The surface this binder covered ran from a short helix near the target's N terminus, across strands bearing both hydrophobic and charged side chains, and out to the neighboring loops. The target was a head-tail joining protein from a viral metagenome, and the binder was a helical minibinder of 86 residues.

The target's sequence was: MSYNSLLIELCDLVQVTETKWGDRTETTTAGVPCRFVWKQRIVRNMQGEEQMSVGRVFFKTGVTIKATTKILFDGERFAVLQIRKPADSTARHHIEVDIA

The binder began as: SAEEEAVAATKREIVAALIEEARILLQLINDPAGAREPARRLPRSLRSSSPAQKRSRIRQIFAVLADGLGPEESREVASVLDGMPQ

Predicted starting complex, target first:
């Protein structure tokens, strides 16, 4: 089986953009293939603080995840704590995101 | 390389979690009361789904895993499939 075939869930991704004038724009991409593994662990967030992750989400290469991205799944809205992009020997990578 | 090992470890983690999800779903079908605590690790939509939907999810999981399992994992899959009603 390939890594991509293991991503059998769908989530929605909300990208939040703020202009220099303070206006906020949210753009939602629906039906993004992913896999959730609901295992609690302590991770270091993007501010350098330790925080409890409630789970980890796996995505295909090329999916856009930023610190401000929200992940919608099963009626819940999750914040991004940490983003990892490990690459294989071909420099192709998948995306791992710890959520809260 | 260290990167190749990290990707392989990620795939193993995802596979293990999928097998465990299938095991919990089967337990929910056969013994809902006994599965209450393990089922907290499932999304609500899977927990609340019908037995037929749970069986379909289990079959989807194992169809995806078909050729990628080692001997121990294959025995776990066979055990889960043997416990499934028609």
């Amino acid at each position: 089986m390939s890594y991509n075939s293991l991503l059998i869930e769908l989530c929605d991704l909300v990208q939040v953009t703020e202009t220099k004038w303070g206006d906020r724009t949210e753009t939602t991409t629906a039906g993004v293939p992913c896999r959730f593994v609901w295992k609690q662990r302590i991770v270091r967030n993007m501010q350098g603080e330790e925080q409890m992750s409630v789970g980890r989400v796996f995505f295909k290469t090329g999916v856009t995840i930023k610190a401000t991205t929200k992940i919608l799944f099963d009626g819940e809205r999750f914040a991004v704590l940490q983003i990892r992009k490990p690459a294989d020997s071909t420099a192709r990578h998948h995306i791992e995101v710890d959520i809260a | 390389s260290a990167e190749e090992e990290a990707v392989a470890a990620t795939k193993r983690e995802i596979v293990a979690a999928l097998i465990e999800e299938a095991r919990i779903l089967l337990q929910l079908i056969n013994d809902p009361a006994g599965a209450r605590e393990p089922a907290r690790r499932l999304p609500r939509s899977l927990r609340s789904s019908s037995p037929a939907q749970k069986r379909s999810r289990i079959r989807q999981i194992f169809a995806v895993l078909a050729d990628g399992l080692g001997p121990e994992e294959s025995r776990e899959v066979a055990s889960v499939l043997d416990g499934m009603p028609q």

Every structure and binding effect here came from calculation, not from experiment. Each mutant was built on the best design so far, the baseline, and compared with it. Substitutions always refer to the binder.

The first mutant was E4D/E5R, near the start of helix 1. Binder E4 rested against target S89, while E5 had no lasting contact. Predicted affinity was essentially unchanged, and the starting design remained the baseline. Neither D4 nor R5 engaged the target steadily, suggesting that the original contact with S89 had contributed little.

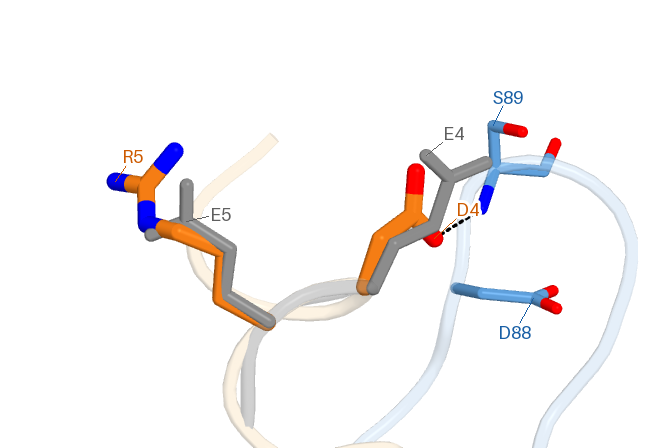
E4D/E5R is shown near target D88 and S89, with old side chains in gray, new ones in orange and target residues in blue. Each close-up shows one of several predicted models, with close polar atoms joined by dashes; the text follows the consensus of the predictions, so the two can differ.

Next came A17W/R57K. In helix 1, A17 touched target V37 and made a backbone hydrogen bond to R35. In helix 4, R57 lay against target I8 and formed a salt bridge with E9, close to the like-charged R35. The mutant scored about level with the baseline and was not kept. W17 reached target V37 and W38, but K57 only grazed I8 and E9, so a gain may have offset a loss.

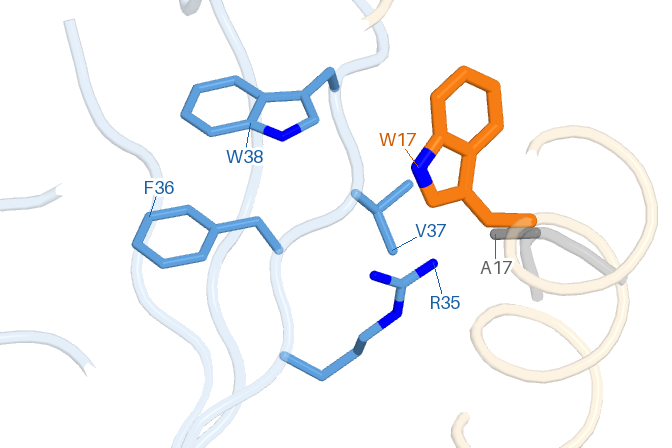
A17W is shown with target R35, V37 and W38.

I14F/R57W put aromatic rings at that same arginine and at I14, which sat in helix 1 among target Y3, L6, R35 and F58. The calculation strongly disfavored it. The binder could not be placed reliably, leaving no new contacts to inspect. Crowding around position 14 was plausible, as was a cost from the bulky tryptophan.

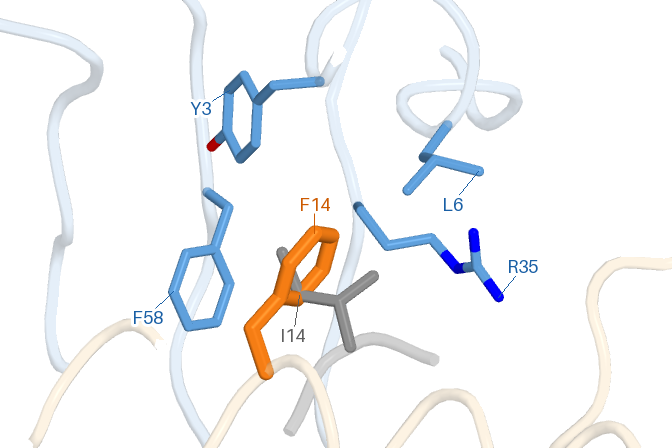
I14F is shown among target Y3, L6, R35 and F58.

E4Y/E21I/R44Y replaced three charged residues. Binder E4 touched target S89; E21, in helix 1, paired with target R35 despite the nearby E9; and R44, in helix 3, made a salt bridge with target E76 and a backbone hydrogen bond to D74. This mutant was predicted to bind far worse. No dependable arrangement of the complex emerged, perhaps because the uncharged replacements could not supply those salt bridges.

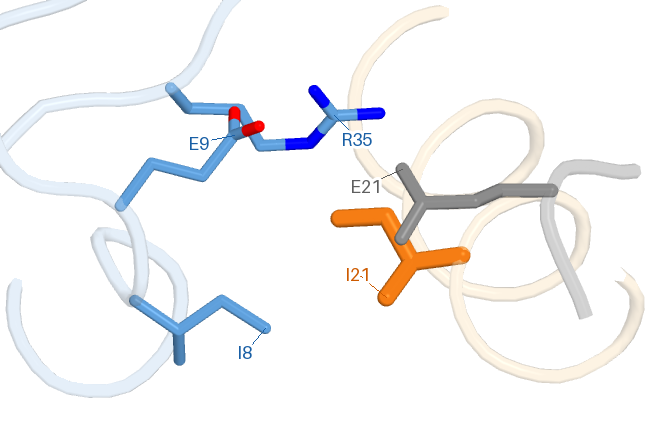
E21I is shown beside target I8, E9 and R35.

In V15I/L18Y/E72A, two substitutions fell in the middle of helix 1, where V15 touched target L6 and L18 touched I8 and R35. Binder E72, in helix 5, had no steady partner. The calculation favored this mutant, and it became the baseline. I15 now reached target M1 as well as L6, while A72 stayed out of contact. Y18 lay against target L6, I8 and R35 and hydrogen-bonded to the backbone of L6 and I8. Tyrosine offers a ring for packing and a hydroxyl for exposed backbone groups, which probably suited this spot, although its effect was not separated from the others.

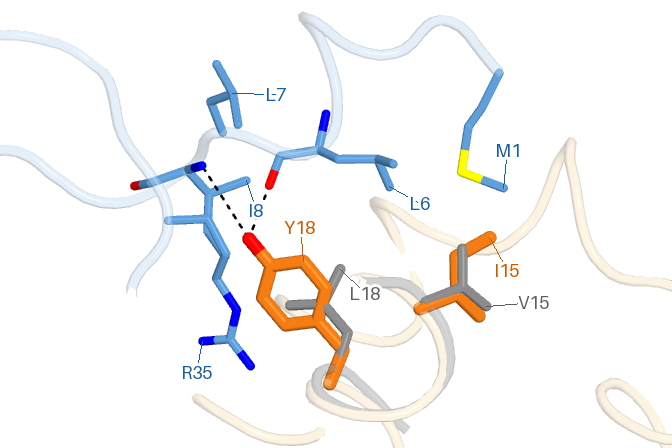
L18Y and V15I are shown with target M1, L6, I8 and R35.

E3T/Y18I/R41F exchanged that tyrosine along with binder E3, which lay against the like-charged target D88, and binder R41, which brushed target W38 from helix 2. Predicted affinity was lower. T3 touched target A87 and D88, and F41 met Q40, but I18 kept only the contact with R35. The hydrogen bond from binder A17 also disappeared. Losing the tyrosine's hold on the target backbone likely outweighed any new packing.

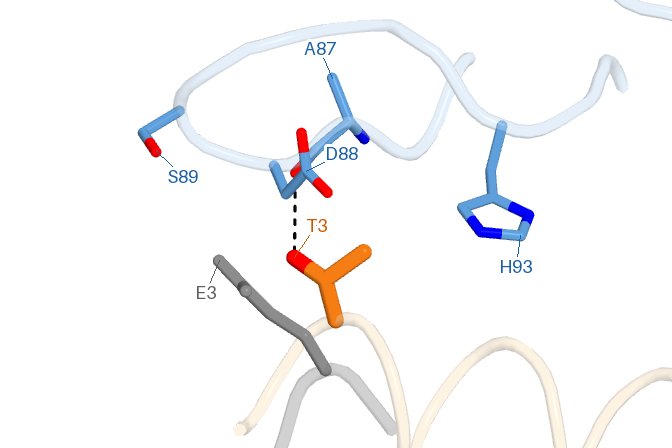
E3T is shown near target A87, D88 and S89.

E13R/Y18L restored the original leucine in place of the backbone-bonding tyrosine and reversed the charge of E13, the helix 1 partner of target R41. It scored far below the baseline. L18 touched target I8 and R35 without hydrogen bonds. R13 found a salt bridge with target E96, but also came close to the positive R56. Repulsion there may have compounded the loss of the hydroxyl.

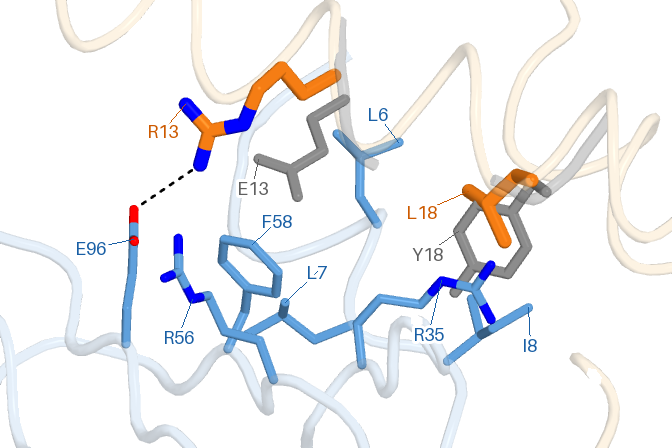
Y18L and E13R are shown with target L6, I8, R35, R56 and E96.

With I14L/Y18R, the changes fell a helical turn apart, where I14 met target Y3, L6 and F58, and Y18 met L6, I8 and R35. Predicted affinity was much lower, and the model gave no trustworthy placement. An arginine might have been repelled by target R35, and leucine's different branching might have fitted position 14 less well.

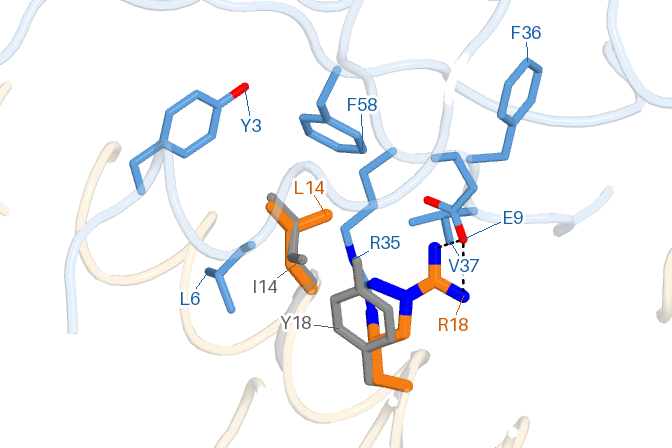
I14L/Y18R is shown among target Y3, L6, R35 and F58.

Y18R/R41K/Q60E made the same exchange of the tyrosine while leaving I14 alone. Binder R41 had only skimmed target W38, and Q60, in helix 4, had leaned on target I8. This was a far poorer predicted binder, again without a settled position on the target. The shared Y18R was the natural suspect, though it never appeared by itself.

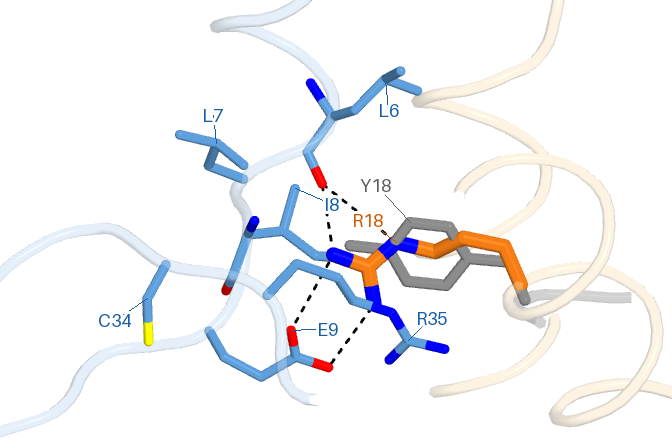
Y18R is shown beside target L6, I8, E9 and R35.

E3L/I14T removed the binder acid beside target D88 and shrank the isoleucine that contacted target Y3, L6 and F58. The pair was disfavored by the calculation. L3 spread over target P86, A87 and D88, whereas T14 touched L6 and R35 but neither aromatic ring. A small polar side chain probably filled this hydrophobic site less well.

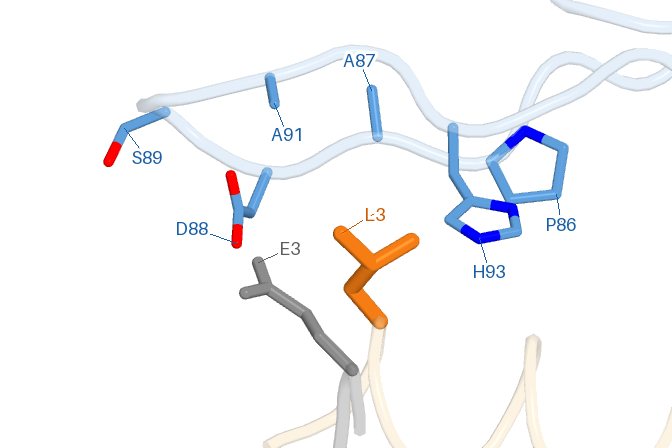
E3L is shown along target P86, A87, D88 and S89.

T10Y/A17E enlarged two residues of helix 1. T10 sat against target F58 and H94 and hydrogen-bonded to E96, while A17 contacted V37 and R35. The mutant was predicted to bind worse. Y10 touched target P86 and H94, giving up F58 and E96, and E17 kept V37 while pairing with K39. Binder E13 gained target R56 and F58 but also neared the negative E96. The tyrosine may have been too long to preserve the threonine's hydrogen bond.

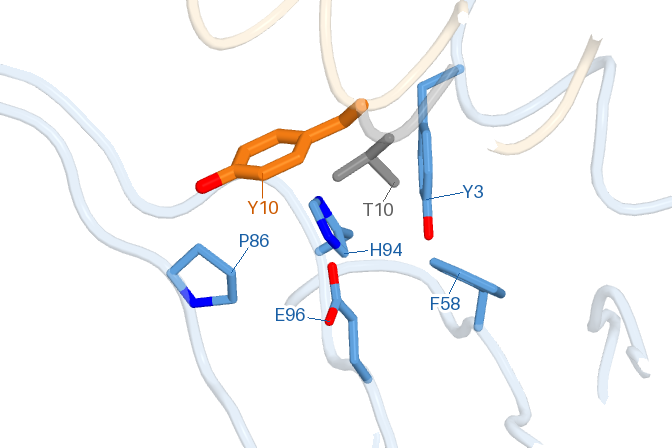
T10Y is shown with target F58, P86, H94 and E96.

E4D/T10S trimmed two side chains of the same helix. In this baseline E4 had no stable contact, and T10 still met target F58, H94 and E96. Predicted affinity was higher, so both substitutions were carried forward. D4 hydrogen-bonded to the side chain and backbone of target S89. S10 kept the threonine's partners and added a hydrogen bond to H94. Binder A6 gained target P86, and binder E13 gained target R56 and F58, although A17 lost its bond to R35. The shorter side chains may have let the helix settle differently. E4D had brought no gain alongside E5R, so it may have depended on its context, or serine may have mattered more.

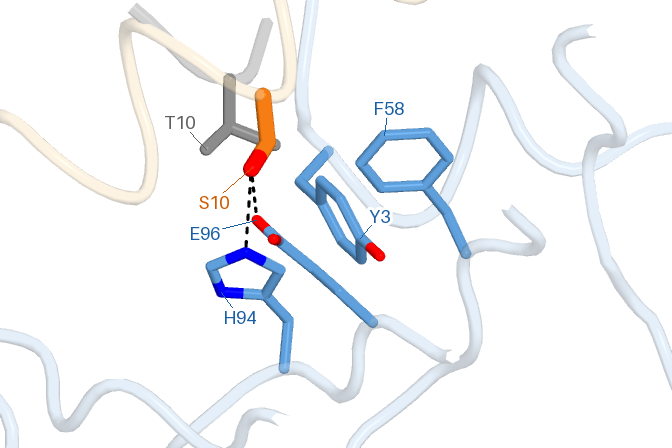
T10S is shown with target Y3, F58, H94 and E96.

E13L/P43F/L65F ranged more widely. Binder E13 now paired with target R41 and R56 and lay against V37 and F58. The binder's loop residue P43 met target W38, F73 and D74, and L65, in helix 4, touched target M1. The mutant scored below the baseline. L13 hardly reached V37 and F58, F43 contacted target E9, F36, W38 and F73, and F65 moved to L6. The aromatic contacts apparently did not repay the lost salt bridges.

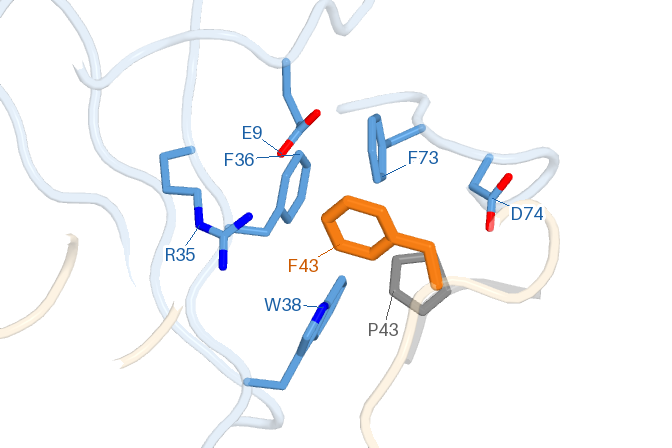
P43F is shown among target E9, F36, W38, F73 and D74.

Then came E3P/I15V/E21Y, all in helix 1. E3 had rested on target A87 and D88, I15 had covered M1 and L6, and E21 had paired with R35. The calculation disfavored it heavily. P3 made only glancing contact, V15 retained just M1, and Y21 hydrogen-bonded to target E9 with no bridge to R35. Binder S45 also lost its backbone bond to target D74. Both mutants lacking E21 had fared very poorly, hinting that its charge mattered, though proline might also have altered the start of the helix.

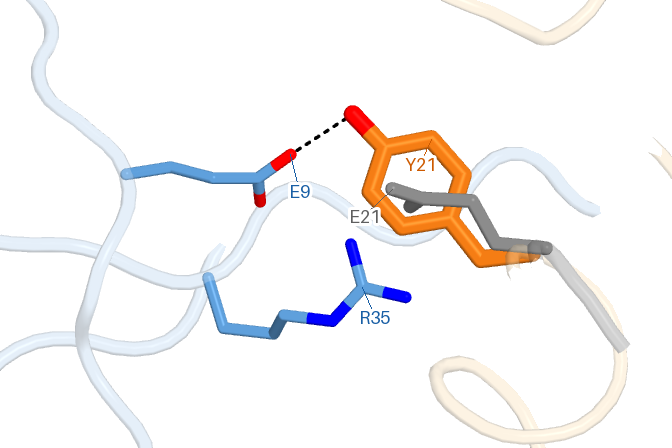
E21Y is shown beside target E9 and R35.

D4E/I61L/L65A lengthened the aspartate bonded to target S89 and changed two residues of helix 4: I61, which had no regular contact, and L65, which touched target M1. It was predicted to bind much worse. E4 let go of S89, L61 just brushed target I8, and A65 scarcely reached M1 and L6. Binder I15 lost M1 too. Looser packing around the target's N terminus may have added to the loss of the hydrogen bonds.

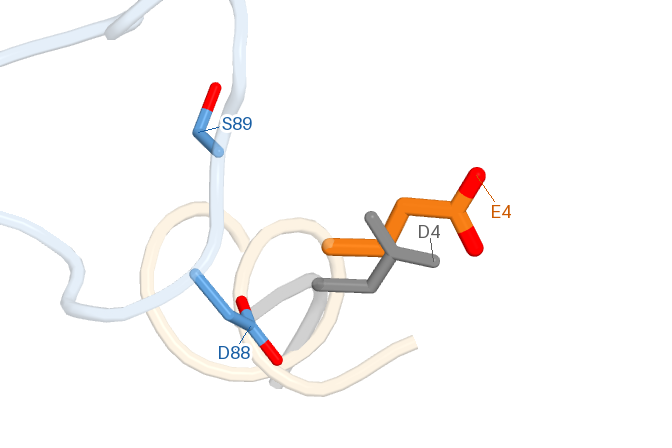
D4E is shown near target D88 and S89.

D4T/A6E/K11S altered the same aspartate at target S89, together with A6, which touched target P86, and K11, which lay along target Y3 and L6 and hydrogen-bonded to the backbone of M1. The calculation showed no real preference, and the baseline stood. T4 bonded to the backbone of target A87 and touched D88, E6 kept P86, and S11 made only faint contact with Y3 and L6. The threonine may have offered an alternative hold on the loop, but the contacts did not explain why losing the lysine was tolerated.

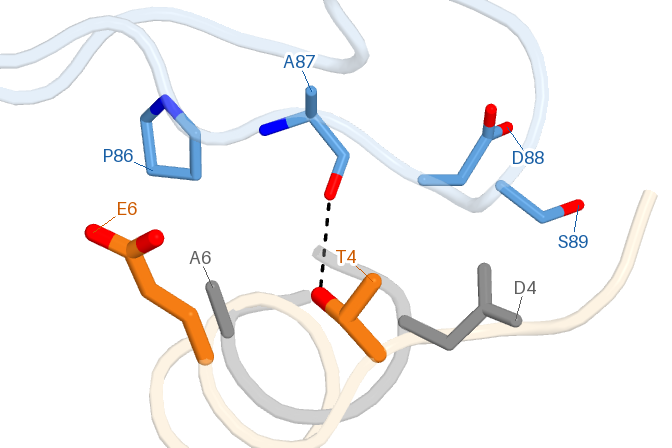
D4T and A6E are shown along target P86, A87, D88 and S89.

The best design overall therefore carried E4D/T10S/V15I/L18Y/E72A. It was predicted to bind far better than the starting design, and its interface was modelled with confidence.

Its sequence was: SAEDEAVAASKREIIAAYIEEARILLQLINDPAGAREPARRLPRSLRSSSPAQKRSRIRQIFAVLADGLGPAESREVASVLDGMPQ

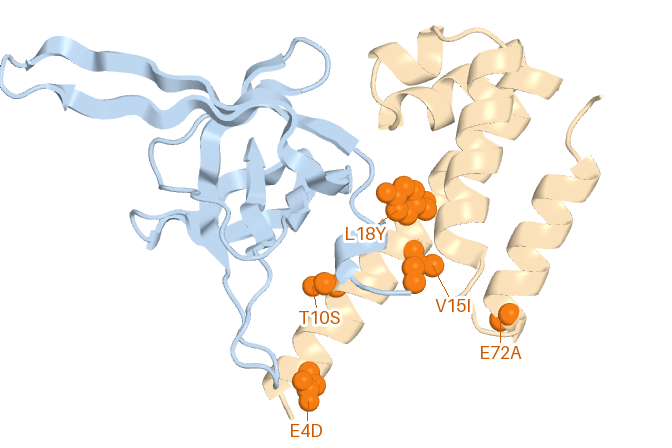
The whole final complex is shown with the target in pale blue, the binder in pale orange and the side chains that differ from the start as orange spheres.

So what did this target want from a binder? Because substitutions came in groups, the answer for any one position remained an inference. The predictions favored an interface carried by helix 1, with tyrosine at 18 bonding to the backbone of target L6 and I8, isoleucine at 14 against Y3, L6 and F58, and isoleucine at 15 over M1 and L6. They favored a small hydroxyl side chain at binder position 10, beside target H94 and E96, and glutamates at 13 and 21, facing target R41, R56 and R35. Support came from the binder's P43 loop at target F73 and D74, and from helix 4, with L65 on target M1. Binder position 4 accepted aspartate or threonine, each able to hydrogen-bond to the nearby target loop.

The predictions argued against combinations that put arginine or a plain aliphatic residue at binder position 18, replaced the isoleucine at 14, placed a large ring at 10, removed the negative charge at 13 or 21, or thinned the packing over the target's N terminus.